# Editing a minibinder against a DUF1090 protein

An arginine on one helix of the target, a DUF1090 domain-containing protein from Pectobacteriaceae, sits among acidic side chains of a 64-residue minibinder. No binding has been measured: every structure and effect described here is a computed prediction.

Target: MKIHYLITAILLIFSGNVLAQTENTQGGCLQKEQDIQRQIDQARKHDNQQRVKGLERALTEVKSHCTDAGLAAKQQNKIADKRAEVSERQRELNESKQKGDPQKILKREQKLAEAEQELQALEKNK

Starting binder: SDIDSIIDNFVRFVSKNGNGKEAAKEAARAAREIRRVGEENGYSEEEVREAIIELTEIFPVLLQ

Structure prediction before any mutation:
């Protein structure tokens, strides 16, 4: 595979549905370590040496620097950022209602609902 | 090595940041730097390719 396609693929993959919206990170650092170890075991069974190498580097980083307090703080920051977004979408909707533009009202309702759904998902993964 | 250093810096950046958008931008930057360093220092295309593949395996795991 040509190197240029690898760089382009990284941008496309991470621009899509892979952009760290895995809000389902549950448990503490120990569970994260165990999950990485399971993935290493599976990659070895499939003789995927490049995946093993990458996962082992990730495991080392988690063992060395992950803290349960740090994971909890990151989750709270994600929640706080999304709450601010919901507040902004609500303000935009209220403004469109004051002006009475039906197409803007509908669009702003859709944006608010999207942000609220994302916030609900983040709060369920606390 | 120069490439290992790039990957290590990327790992630390993603580990400190929980923001997937910023991590994706950093992954793209790291991949470009691996290519540049590989060309400048005479690494084979295979070595560069393997390093970039390793990067793609690390990224999602640290963000989970």
């Amino acid at each position: 595979m040509k190197i240029h396609y690898l760089i382009t693929a990284i941008l496309l993959i991470f621009s899509g549905n892979v952009l760290a919206q895995t809000e389902n990170t549950q448990g503490g650092c120990l569970q994260k370590e165990q999950d990485i170890q399971r993935q290493i075991d599976q990659a070895r069974k499939h003789d995927n040496q490049q995946r093993v190498k990458g996962l082992e580097r990730a495991l080392t980083e988690v063992k060395s620097h992950c803290t349960d307090a740090g994971l909890a703080a990151k989750q709270q920051n994600k929640i706080a950022d999304k709450r601010a977004e919901v507040s902004e979408r609500q303000r935009e909707l209220n403004e469109s209602k004051q002006k009475g533009d039906p197409q803007k009202i509908l669009k702003r309702e859709q944006k608010l609902a999207e942000a609220e759904q994302e916030l609900q998902a983040l709060e369920k993964n606390k | 090595s120069d490439i290992d250093s790039i990957i290590d810096n990327f790992v630390r950046f993603v580990s400190k940041n929980g923001n997937g958008k910023e991590a994706a931008k950093e992954a793209a930057r790291a991949a470009r730097e691996i290519r540049r360093v590989g060309e400048e220092n005479g690494y084979s295309e295979e070595e560069v390719r393997e390093a970039i593949i390793e990067l793609t395996e690390i990224f999602p795991v640290l963000l989970q």

That arginine is the target's R57, which forms salt bridges with the binder's D4, D8 and E54. The surrounding site is largely helical, mixing charged residues with the nonpolar I36, L55 and A58. Each mutant is built on the baseline, the best design so far, and compared with it. Edited positions always belong to the binder.

## S15->P + L55->K + V61->L

S15 hydrogen-bonds to the target's E61 and K74. Binder L55 grazes target I10, while V61 rests against target I36 and L55.

With these edits, the binder is expected to bind much less tightly. No reliable placement emerges. Proline may distort the first helix, or leucine may fit poorly at 61, but the effects cannot be separated.

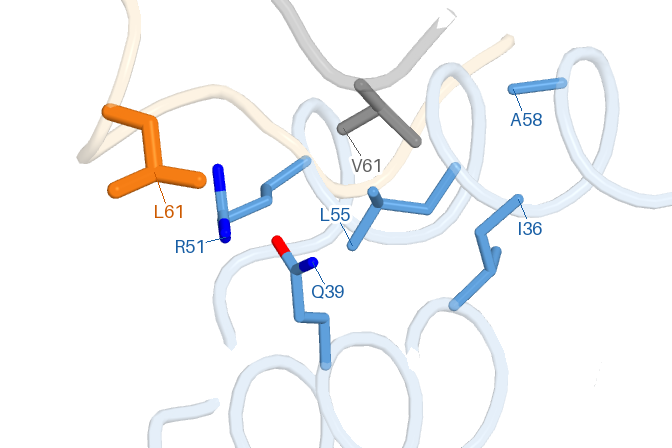
V61->L overlaid on the baseline pose near target I36, L55 and A58, with the old side chain gray, the new one orange and target residues blue. Here and below, any dashes link polar atoms that lie close in one sampled model; some don't hold up in repeat predictions, and the text doesn't count them.

## I7->W + V11->I

In the first helix, I7 lies against target R57 and V11 against target E61.

Honestly, this mutant looks like a long step backward in the prediction. Its position on the target is uncertain. Both edits add bulk, which may hold the helices apart.

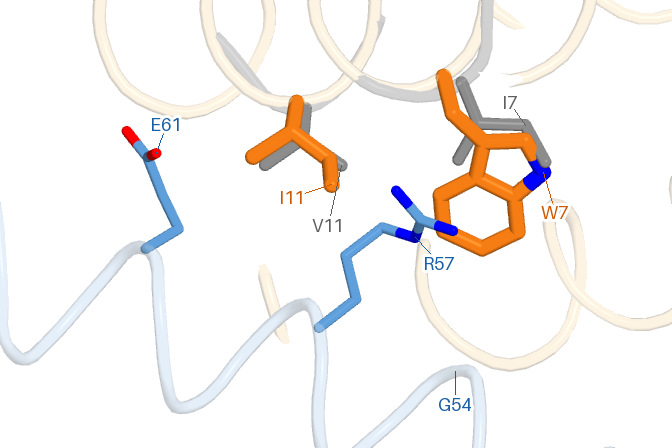
I7->W and V11->I overlaid on the baseline pose near target R57 and E61.

## E45->R + E54->M

E45 only brushes target I3. E54 lies over target G54 and pairs with K53 and R57.

The binder bearing these edits underperforms the baseline in the model, which finds no dependable pose. Methionine cannot form salt bridges, a plausible cost, though the charge reversal at 45 may contribute.

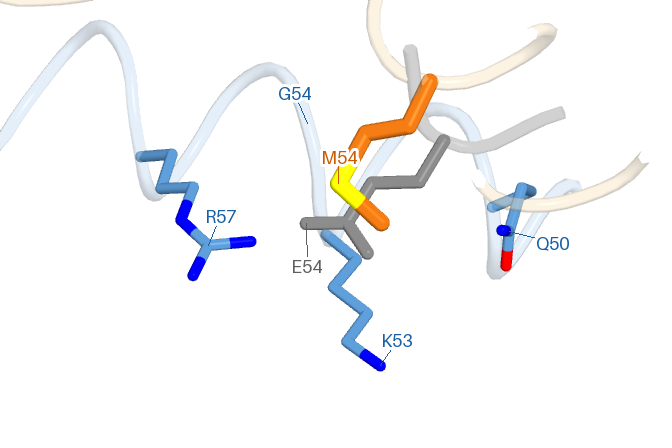
E54->M beside target K53, G54 and R57.

## D4->W + R35->H + V61->Y

D4 pairs with target R57, R35 touches target I3 and H4, and V61 meets target I36 and L55.

By the model's reckoning, this variant is a far weaker binder. It has no convincing pose. Losing an acid and forcing a ring into valine's space are both possible causes.

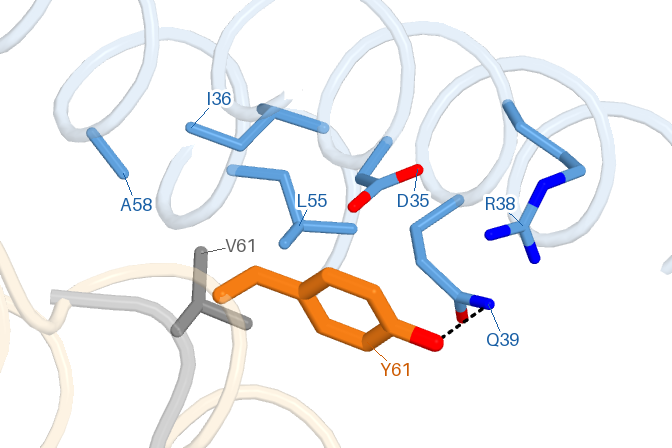
V61->Y near target I36, Q39, L55 and A58.

## A24->L + E54->D + L63->F

A24 skims target F14, E54 bridges to target K53 and R57, and L63 has no lasting contact.

When modeled, this combination appears to impair binding severely, leaving the placement unresolved. Aspartate keeps the charge but shortens the reach, so geometry may matter at 54. The two larger hydrophobic residues could also be responsible.

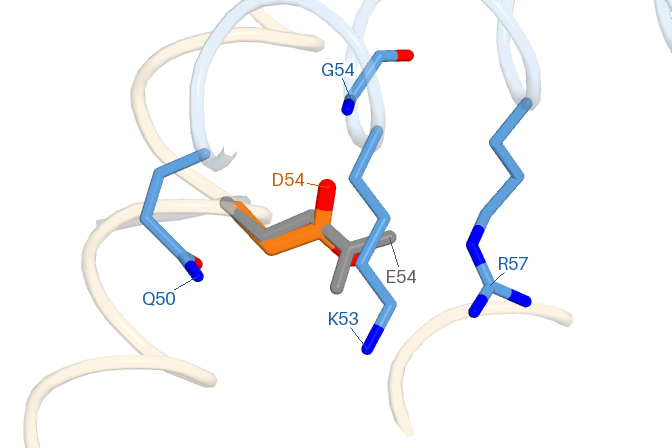
E54->D overlaid on the baseline pose near target K53 and R57.

## I7->L + V11->A + R49->E

I7 and V11 contact target R57 and E61, respectively, and R49 touches target M1.

Against the target, these edits make for a better predicted binder, which becomes the baseline. L7 and A11 keep the same partners, while E49 has none. Backbone hydrogen bonds appear from binder E50 to target Q50 and from binder L62 to target K74. Less bulk at 11 may let the helix settle closer, although no edit is tested alone.

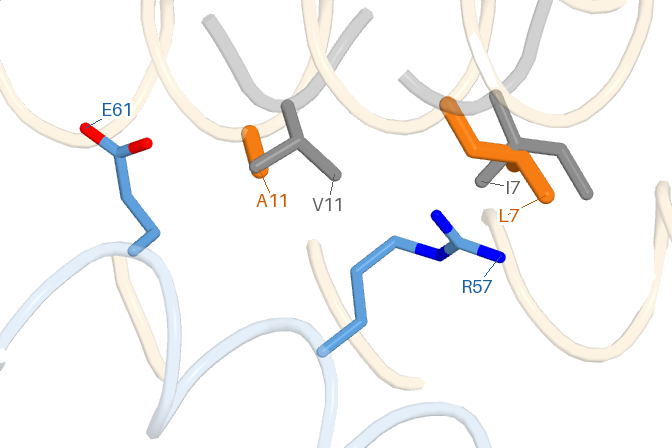
I7->L and V11->A beside target R57 and E61.

## A11->S + G18->F + I53->P

A11 meets target E61, the loop residue G18 grazes target K74 and K78, and I53 leans on target Q50.

With this set, the binder is expected to bind far less tightly. F18 reaches target K74, N77 and K78, but S11 shifts to R57, P53 nearly loses Q50, and binder R12 leaves target H65. Replacing a flexible glycine or putting proline at 53 may cost more than the new contacts return.

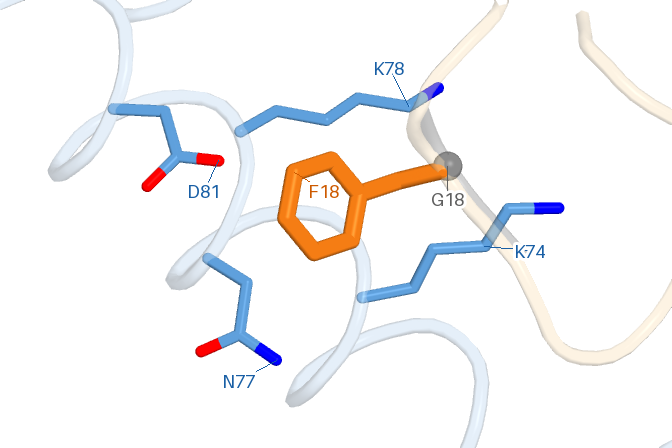
G18->F near target K74, N77 and K78, with the old binder overlaid on the new pose.

## D8->V + E57->T + V61->A

D8 and E57 form salt bridges with target R57 and R51, respectively. V61 sits against target I36 and L55.

This mutant looks like a major predicted setback. T57 still touches target R51, along with G54 and L55, but both salt bridges vanish, as do the recently gained backbone bonds. V8 and A61 make only glancing contacts. Lost charge pairing and looser packing probably add together.

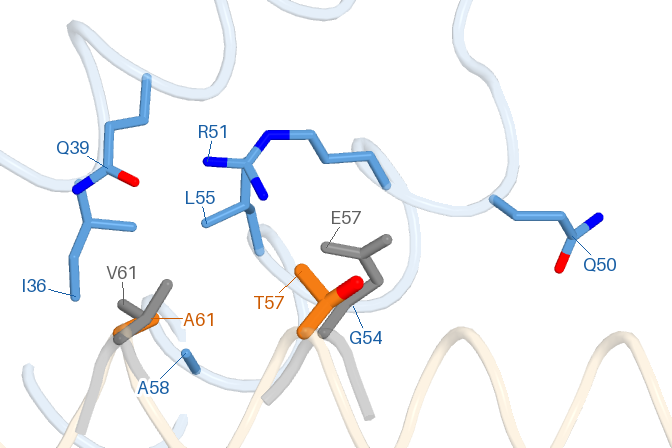
E57->T and V61->A near target I36, R51 and L55.

## S5->P + S15->F

S5 makes no steady contact. S15 touches target E61 and bonds to K74 through a backbone hydrogen bond.

The binder bearing this pair outperforms the baseline in the model and replaces it. F15 keeps the backbone bond and spreads across target K32, E61, V62, C66 and L71, while P5 stays off the interface. The ring probably supplies the gain by covering nonpolar surface that serine cannot reach.

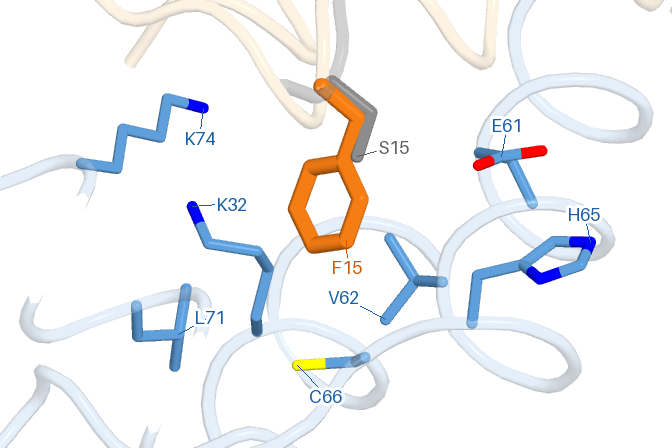
S15->F among target K32, E61, V62, C66 and L71.

## N17->T + R29->K + T56->P

N17 brushes target K74, whereas R29 and T56 have no regular partner on this baseline.

By the model's reckoning, the variant is about as good a binder as the baseline, which stays. None of the new residues engages the target. Binder L62 loses its bond to target K74 without evident cost.

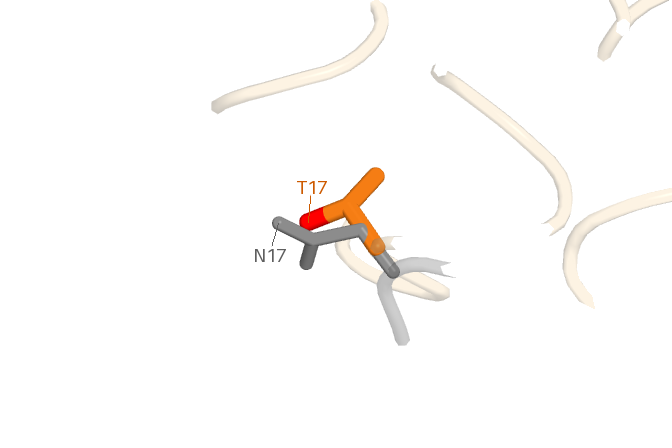
N17->T, with no target residue close enough to draw.

## I3->F + T56->P

Neither I3 nor T56 holds a contact with the target.

These edits appear to leave modeled binding unaffected and are not kept. Both positions remain unengaged. Binder V61 gains a backbone bond to target K32, while binder N19 and L62 lose target D81 and E61, respectively. Proline is again tolerated at 56, so it is not harmful everywhere in a helix.

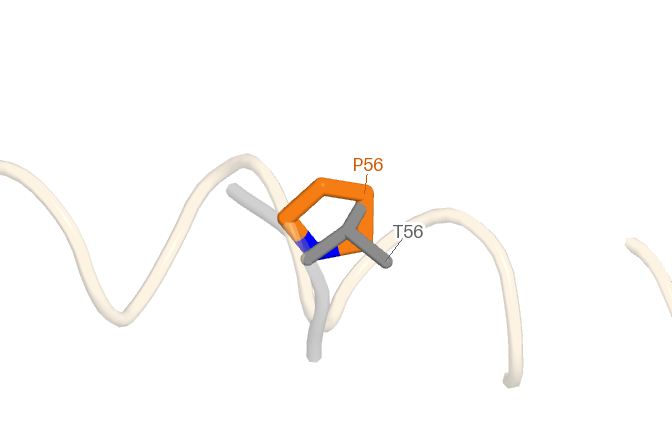
T56->P, with no target residue in range.

## I53->T + E57->Q + I58->W

Along the third helix, I53 touches target Q50, E57 pairs with target R51, and I58 covers target G54 and R57.

Against the target, this trio makes for a worse predicted binder. The partners stay the same, but Q57 offers R51 packing and a backbone hydrogen bond without the salt bridge. That missing charge is a likely cost, and tryptophan may also be too bulky over G54.

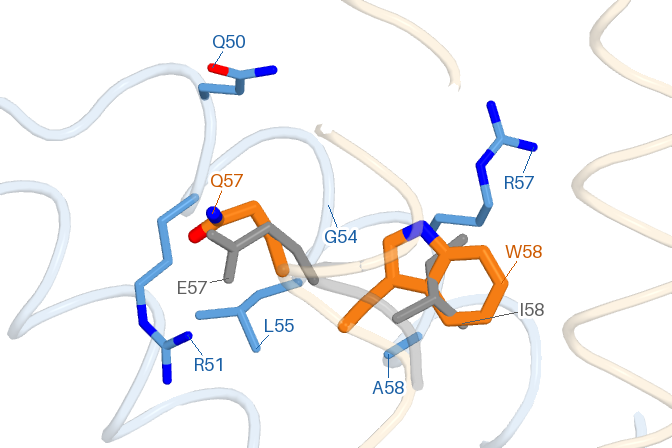
E57->Q and I58->W near target R51, G54 and R57, with the old binder overlaid on the new pose.

## R32->A + Y43->E

R32 in the second helix and Y43 in a loop both lack stable target contacts.

With these edits, the binder is expected to bind about as tightly, and the baseline stands. Neither replacement finds a partner, which probably explains why the shift in charge matters so little.

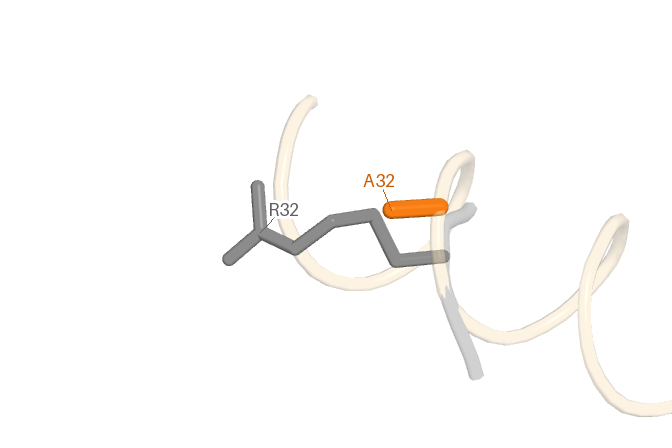
R32->A, with no target residue nearby.

## A27->L + R32->A + E46->K

None of these three residues consistently touches the target.

Honestly, the prediction for this mutant looks like a wash, and it is not carried forward. The new side chains also stay clear of the interface, suggesting that these positions accept varied chemistry.

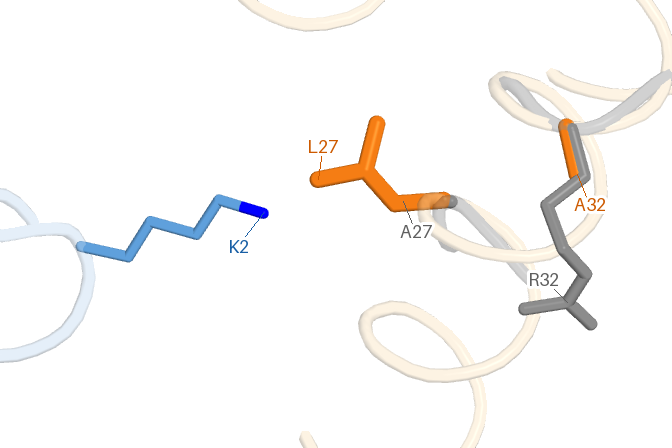
A27->L and R32->A with target K2, the old binder overlaid on the new pose.

## D8->V + N19->D + E46->K

D8 pairs with target R57, N19 hydrogen-bonds to target D81, and E46 has no partner.

The binder bearing these edits is predicted to underperform the baseline. V8 scarcely reaches R57, and D19 brings a negative charge close to D81. K46 remains unengaged, as in the previous mutant, so the lost salt bridge and new repulsion are the likelier causes.

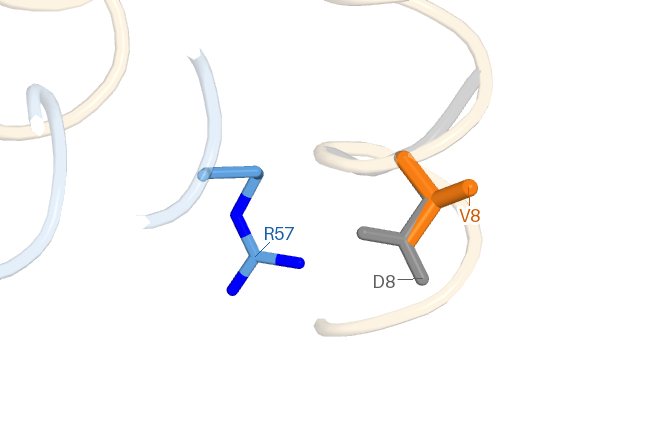
D8->V beside target R57, with the old binder overlaid on the new pose.

## N19->E + E57->R + V61->I

N19 bonds to target D81, E57 pairs with target R51, and V61 contacts target I36, L55 and A58.

By the model's reckoning, this variant binds much more weakly. No trustworthy pose remains. In the baseline arrangement, glutamate would face D81 and arginine would face R51, so repulsion is a reasonable inference. Isoleucine's share is unknown.

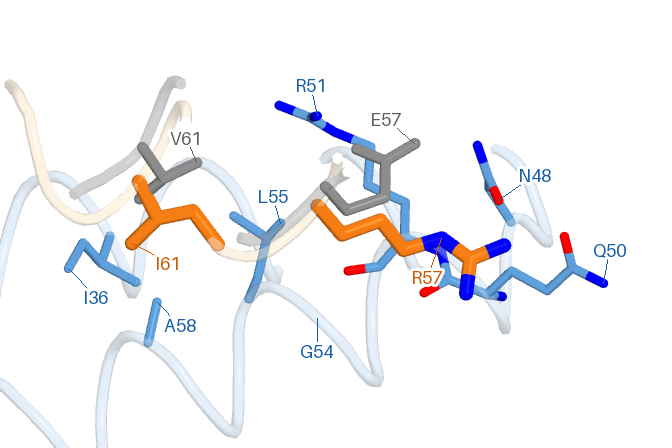
E57->R and V61->I overlaid on the baseline pose near target I36, R51 and L55.

## N17->T + A27->L + F59->K

N17 lightly touches target K74, while A27 and F59 have no steady contact on this baseline.

This combination appears to enhance modeled binding and becomes the baseline. None of the new residues holds onto the target. Binder F15 gains target H65, while binder L62 loses target E61 and K74. N17->T and A27->L each appeared in neutral mutants, which hints at F59->K, but the contacts do not explain the gain.

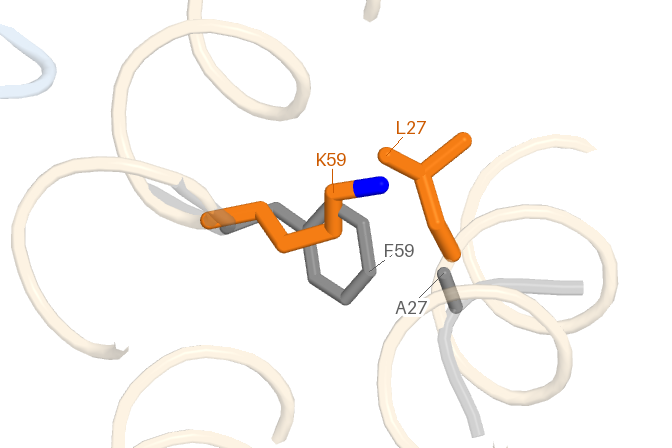
A27->L and F59->K, with no target residue close enough to show.

## What the target asks of a binder

The last mutant is the best overall, with a confidently modeled interface and far better predicted binding than the start. It carries S5->P, I7->L, V11->A, S15->F, N17->T, A27->L, R49->E and F59->K.

Final binder: SDIDPILDNFARFVFKTGNGKEAAKELARAAREIRRVGEENGYSEEEVEEAIIELTEIKPVLLQ

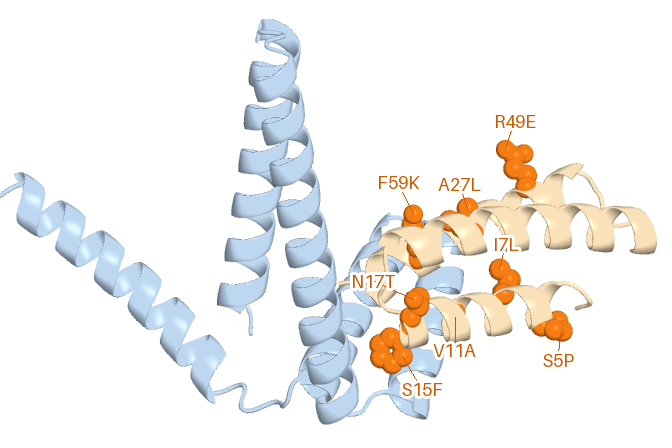
The final complex, with the target pale blue, the binder pale orange and side chains changed from the start as orange spheres.

The predictions favor acids facing the target's arginines: binder D4, D8 and E54 around R57, and binder E57 beside R51. Binder R12 supplies the opposite charge for target E61, and the neutral N19 bonds to target D81.

They also favor nonpolar side chains of fitting size. Binder F15 covers the patch around target V62, C66 and L71, L7 and A11 sit against target R57 and E61, and I53 and I58 meet target Q50 and G54. Valine suits position 61, against target I36 and L55, where every mutant with a larger or smaller residue fares much worse.

Because the edits come in groups, these preferences remain inferences. The modeled results argue against removing or shortening the interface acids, placing like charges beside target R51 or D81, and adding bulk at binder positions 7, 11 or 58. Binder positions away from the interface, such as 3, 29, 32, 43 and 46, appear to tolerate change with little effect.